Researcher: The target is a TPR repeat-containing protein from Desulfonauticaceae, possibly a single domain of it: MKPKVSRRDFLTGFFKRFRSEESGFTGLSPILVKADRSLEQGDYRTAIENYEIVLKDEGKDVDILKKCGYAYFRLHEFEQAREYFDKVMDIRPKEQFCLLYKGLSFAYEGNLKQAVEEWKSYFNIQKPIIQRTLNAIIALYEAGEEQDYQEVVQNVEDAILEQRKASSS

The starting binder is: MTREEKKELILDALDFAQDMAQSNIRDPELIEELFRRFDEVHEKVGAGSDSLEIFLEQVIEYIESR

The two are predicted to dock like this:
């Protein structure tokens, strides 16, 4: 089993008492803490509910918008995911996480043309495993080669996991 | 060439470019080899070169800005 740095970071958060943070009277941290914990645990519906509560008061927090879009993506609610990714990219054009996952959402729906259109804007030397995977898919698409969208999805998902592992070592 | 052979040629060129960028290598002979590798992909893979030429330009600009 491969170790995951992001899980270690989330596990560190479990040692803090949730009630302690709620007693602070600032109000913002407890709902966000619950949303983040739900996201880490894979309870994407609960994460969305709590993120959307925070977004009513803090409607343009980029980090929260990204997390909410990711949670919709994990539920395979791709249109809603893309709406959140677009809100992020209205604030930060070509935000790379959003380009990646918006393109992947189209690939899951079998729309390789739109996936390629999003991925063409992706440029990140610090994530070479993702970069090479996207570039190969785009180049083969431009060459007219047929690609099974289910294989494309699997290859990109694998690249994301391998890049995360490589970045944490 | 099969699709798999095209994919391998593309990946070889991409890996070379990304290694140069990550290693901050500015050796003119290695830059010439980089262009030769991308020219080979263009010749043998064909129309798939548009995005790769843009990527190559981005890599060169990245190296030169360092």

Modeller: All structures and effects on binding here are computational judgements from a predicted interface, not measurements.

Researcher: What happens with Q18H in the binder's first helix and S51A in its third?

Modeller: The variant ranks far worse. H18 still touches target P128, but loses the glutamine's hydrogen bond to that backbone and its contact with Q131. A51 meets target I138 and keeps its backbone bond to E142, but has no hydroxyl to bond with that glutamate. Either polar loss could be responsible.

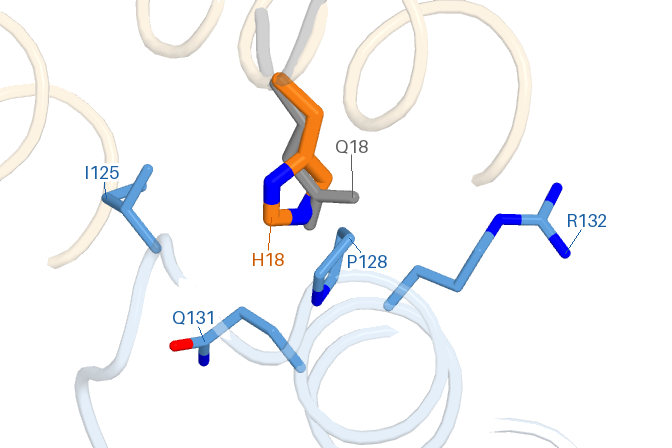
Q18H beside target P128 and Q131, with the old side chain gray, the new one orange and target residues blue. The close-ups each come from a single predicted structure, whose polar contacts are dashed; only those that persist from model to model count as bonds in the text.

Researcher: What about L11W, in the first helix?

Modeller: It is predicted to bind more weakly. Leucine lies against target R132 and A136, whereas tryptophan keeps only R132, perhaps because its broad ring fits poorly against the helix. The salt bridge from binder R3 to target E151 also disappears.

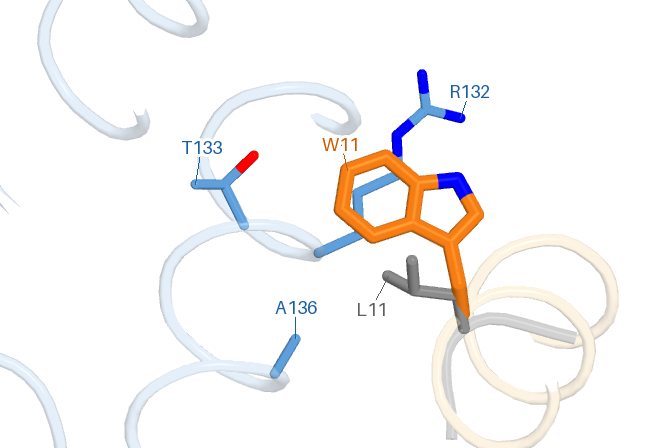
L11W with target R132, T133 and A136.

Researcher: And G48V in the loop before the third helix, with D50E in that helix?

Modeller: Together they are predicted to destabilize the complex greatly. G48 grazes target A139, E142 and A143, while valine makes no steady contact. E50 gains a backbone hydrogen bond to E142, so the contacts explain little. A branched residue may strain the loop, but this pair cannot establish that.

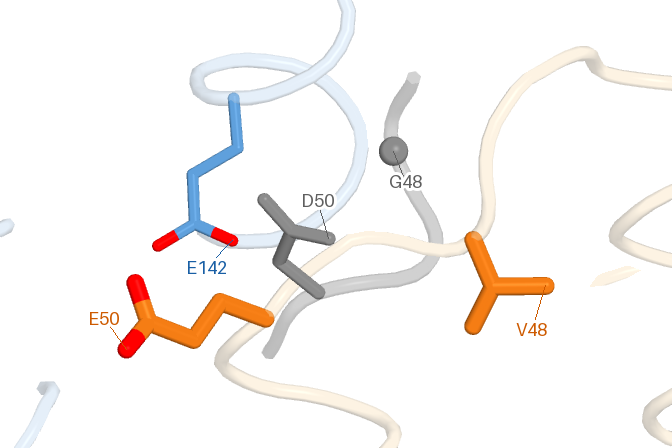
G48V and D50E near target E142, with the old binder laid onto the new pose.

Researcher: How does L11F fare alongside Q58L in the third helix?

Modeller: Far worse in the ranking, although the partners are unchanged: F11 meets target R132 and A136, and L58 meets F123. The contacts don't account for the drop. Both aromatics at 11 appear in weaker-ranked variants, though here Q58L could be the cause.

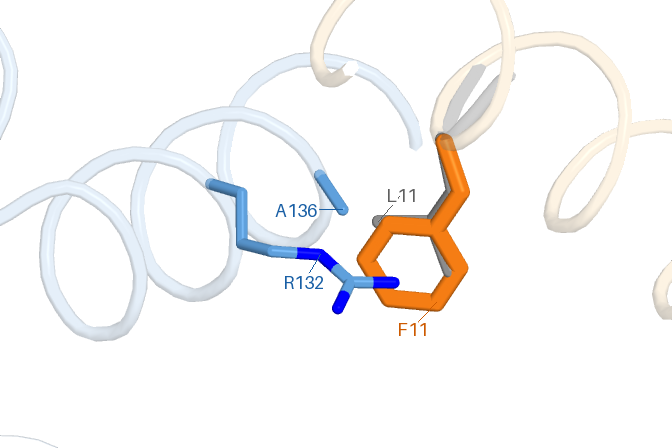
L11F against target R132 and A136.

Researcher: What does R3I do, at the start of the first helix?

Modeller: It ranks better and becomes the working design. Arginine touches target E145 and forms a salt bridge with E151. Isoleucine gives up the bridge, keeps E145 and adds L140. Covering that leucine is plausibly worth more than an exposed charge pair. Elsewhere, binder D50 gains a backbone bond to target E142, while binder Q22 slips off P128.

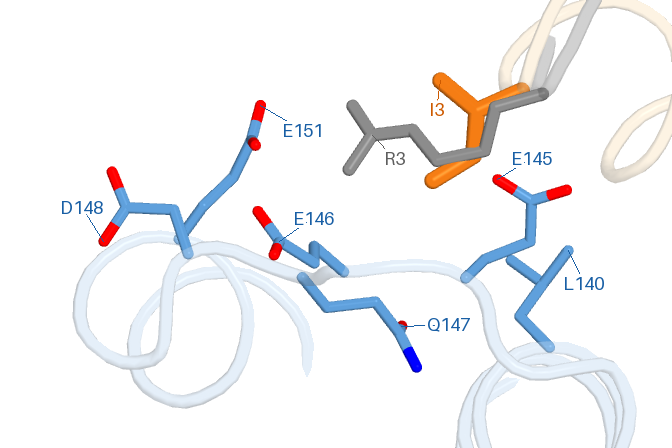
R3I among target L140, E145 and E151.

Researcher: With I3 in place, what about I10L in the same helix?

Modeller: The ranking is essentially unchanged, so I10 stays. Leucine retains target A139 and L140 but loses A136, as does binder L11. This hydrophobic patch seems to tolerate a small change in shape.

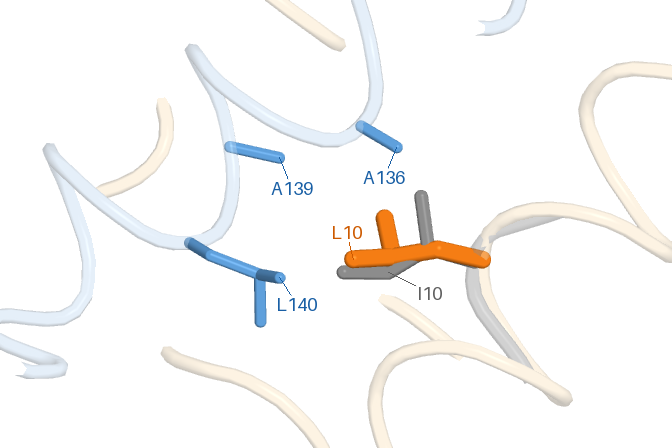
I10L facing target A136, A139 and L140.

Researcher: And L14I, a turn further along, with Y62R near the end of the third helix?

Modeller: That variant ranks about level and is not kept. I14 meets target R132 and N135, just as leucine does. Tyrosine rests on target I125 and hydrogen-bonds to Q126, whereas arginine only brushes them. Those tyrosine contacts may be dispensable, unless the mutations offset each other.

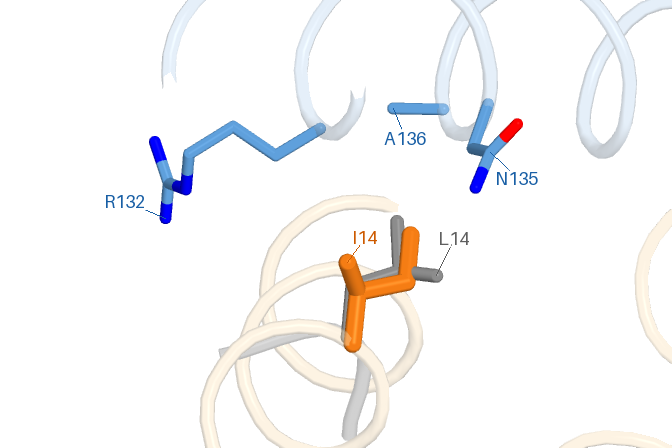
L14I with target R132, N135 and A136.

Researcher: What does Q18Y give?

Modeller: Much weaker predicted binding. Tyrosine touches target I125 and P128, but loses Q131 and the bond to the P128 backbone. Binder Q22 also loses its hydrogen bond to the I125 backbone, which suggests that the ring disturbs its neighbour's hold on the target loop.

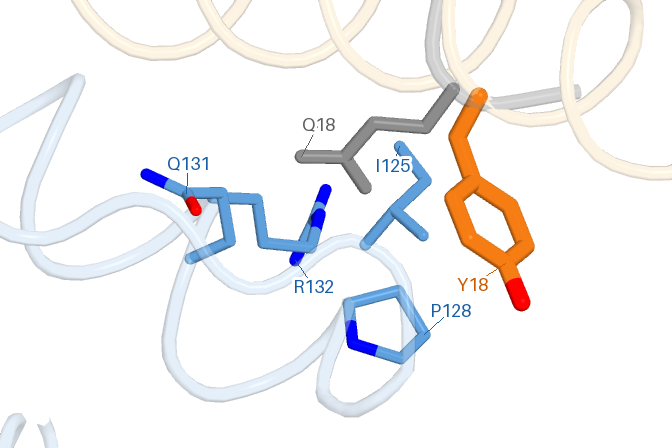
Q18Y near target I125, P128 and Q131.

Researcher: What about D50E by itself?

Modeller: It makes no appreciable difference to the ranking, and D50 stays. The backbone bond to target E142 gives way to a close approach of like charges, apparently at little cost. That points to G48V as the likelier problem in the earlier pair, although the working design has since gained I3.

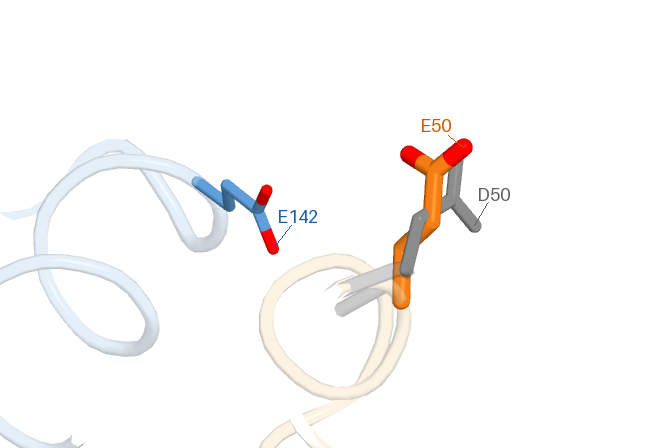
D50E beside target E142.

Researcher: And D12S with Q18L, both in the first helix?

Modeller: They are predicted to stabilize the complex, and both join the working design. L18 cannot hydrogen-bond to target P128, but fits against P128, Q131 and R132. Binder L14, D15 and Q22 gain contacts with target A136, R132 and P128, respectively. Evidently the glutamine's bond is replaceable, perhaps by a compact nonpolar group against the proline ring and its neighbours' carbon chains. Neither residue at 12 steadily touches the target, but D12S removes a charge, so the credit belongs to the pair.

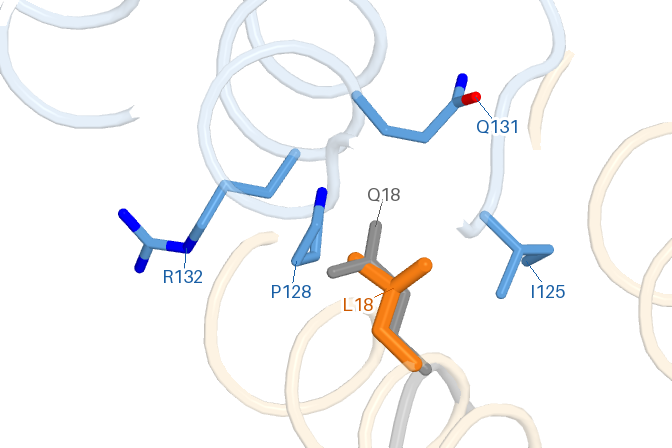
Q18L with target P128, Q131 and R132.

Researcher: From there, what about K6R in the first helix and F55Q in the third?

Modeller: The ranking falls sharply. F55 lies against target F123, Q131 and N135, while glutamine instead bonds to the backbone of K120 and Y122. R6 trades lysine's salt bridge with target E145 for a bond to the A143 backbone. The pose shifts, and despite new polar contacts, binder I3 and I10 both leave target L140. Losing an aromatic anchor is a plausible cause, though K6R may contribute.

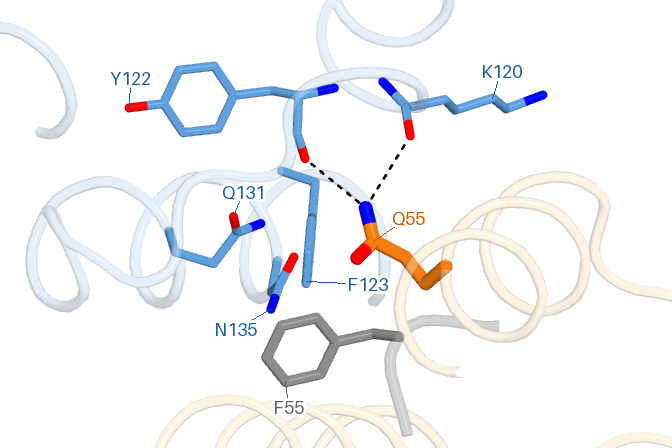
F55Q among target K120, Y122, F123, Q131 and N135.

Researcher: How does Y62W compare?

Modeller: It ranks much the same, so tyrosine remains. Tryptophan keeps target I125 and exchanges the Q126 hydrogen bond for contact with F123. Together with the arginine variant, this suggests a permissive position.

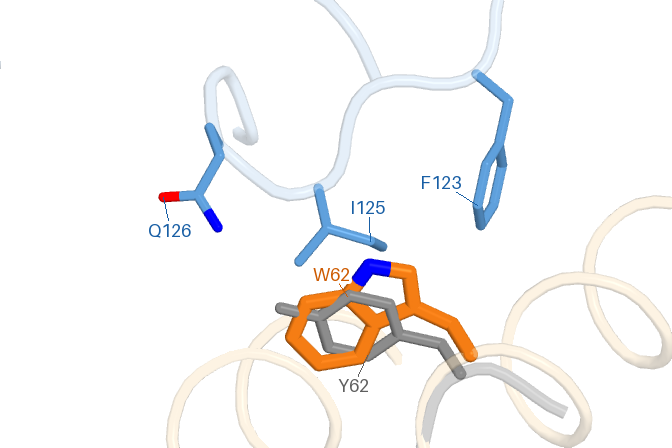
Y62W beside target F123, I125 and Q126.

Researcher: And Q22L, toward the end of the first helix?

Modeller: It ranks far worse, and the binder can no longer be placed with confidence, so its new contacts are unknown. Glutamine touches target P128 and hydrogen-bonds to the I125 backbone. Leucine's side chain cannot make that bond, which may be what locates this end of the binder.

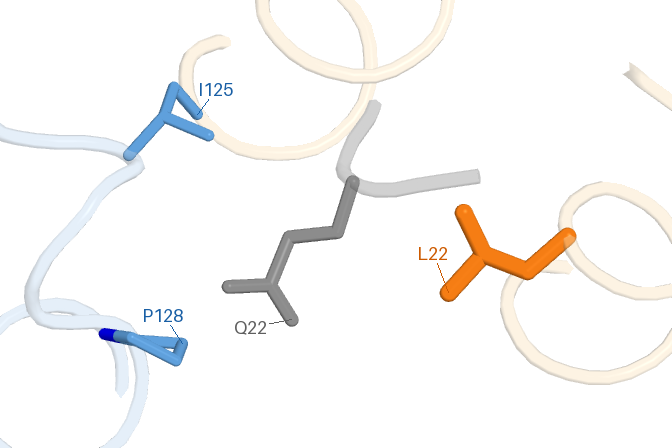
Q22L near target I125 and P128, with the variant laid onto the earlier design's pose.

Researcher: What about V45M in the second helix, with G48K in the following loop?

Modeller: Predicted binding holds about steady, and neither is carried forward. Methionine rests against target A143, which valine only skims, while K48 has no steady partner. Binder A47 gains contact with A143, and binder S49 with A139 and E142, without evident benefit. Glycine is apparently not essential at 48, so any problem with valine may lie in its branched shape.

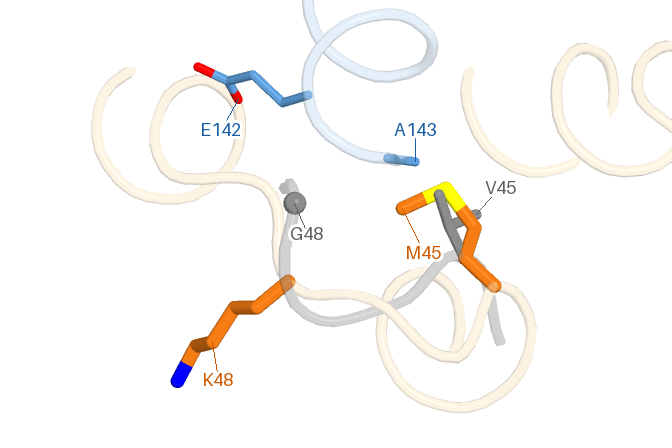
V45M and G48K near target E142 and A143.

Researcher: And K6R paired with D15G, in the middle of the first helix?

Modeller: This pair is predicted to bind more weakly. R6 keeps the salt bridge to target E145, but G15 loses aspartate's packing and salt bridge with R132, and glycine tends to loosen helices. That makes D15G a reasonable suspect. However, binder I3 leaves target L140 in both K6R variants, so arginine is not cleared.

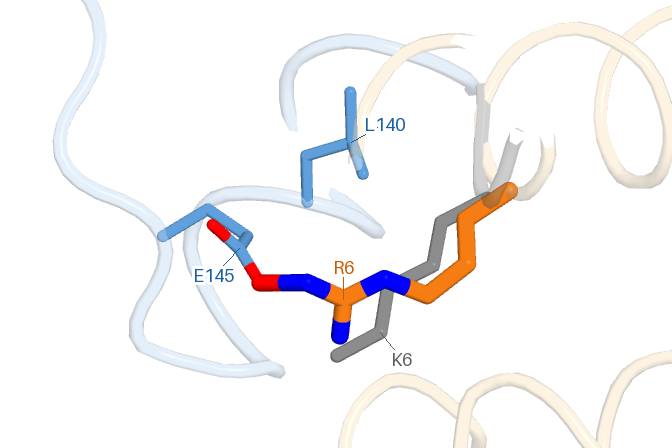
K6R with target L140 and E145.

Researcher: What happens with V45R and F55Y?

Modeller: They are predicted to destabilize the complex substantially. R45 only grazes target A139, E142 and A143. Y55 keeps F123 and N135 but loses Q131, and the bonds from binder Q22 to the I125 backbone and from binder D50 to E142 vanish. The added hydroxyl may not fit, although V45R could also be responsible.

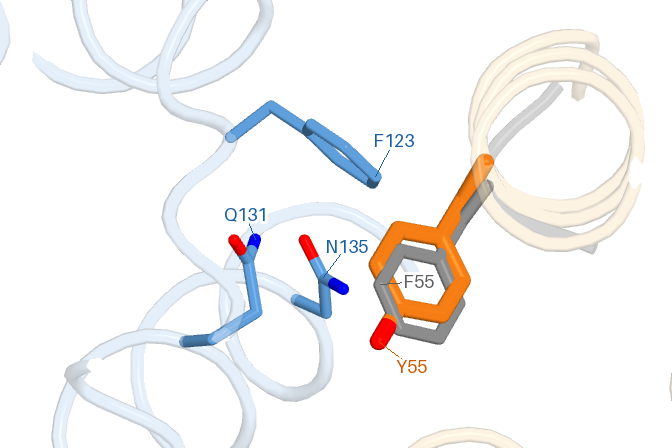
F55Y against target F123, Q131 and N135.

Researcher: Which design comes out best overall?

Modeller: The one carrying R3I, D12S and Q18L, which ranks far better than the start and has a confidently predicted interface: MTIEEKKELILSALDFALDMAQSNIRDPELIEELFRRFDEVHEKVGAGSDSLEIFLEQVIEYIESR

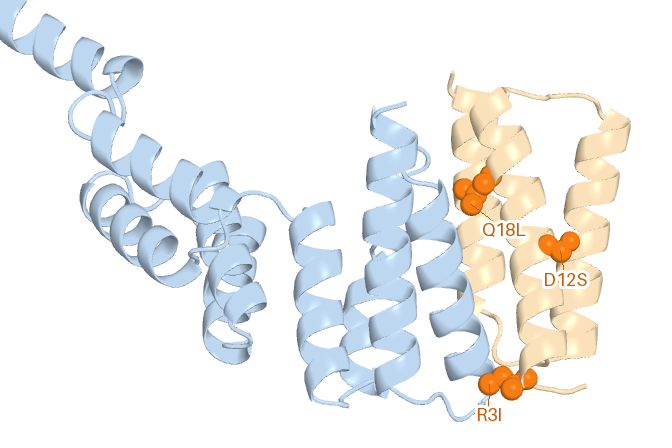
The final complex, with the target pale blue, the binder pale orange and side chains that differ from the start as orange spheres.

Researcher: So what does this target want from a binder?

Modeller: The predictions favor aliphatic side chains along the binder's first helix: I3 against target L140, isoleucine or leucine at 10 against A139 and L140, L11 and L14 around R132 and A136, and L18, introduced with S12, against P128 and Q131. On the third helix, they favor keeping F55 against target F123, Q131 and N135.

Selected polar contacts flank these residues. The clearest case is binder Q22 bonding to the target's I125 backbone. Binder D15 with target R132, S51 with E142 and K6 with E145 also look worth keeping, though they change only in paired mutations. Binder position 62 appears permissive, and glutamate is tolerated at 50.

The predictions argue against tryptophan at 11, tyrosine at 18 and leucine at 22. With less certainty, they disfavor phenylalanine at 11, histidine at 18, glycine at 15, valine at 48 and polar replacements for F55. Extra contacts alone do not ensure tighter predicted binding, so aim for nonpolar side chains that fit the target's helix while preserving the hydrogen bond to its loop.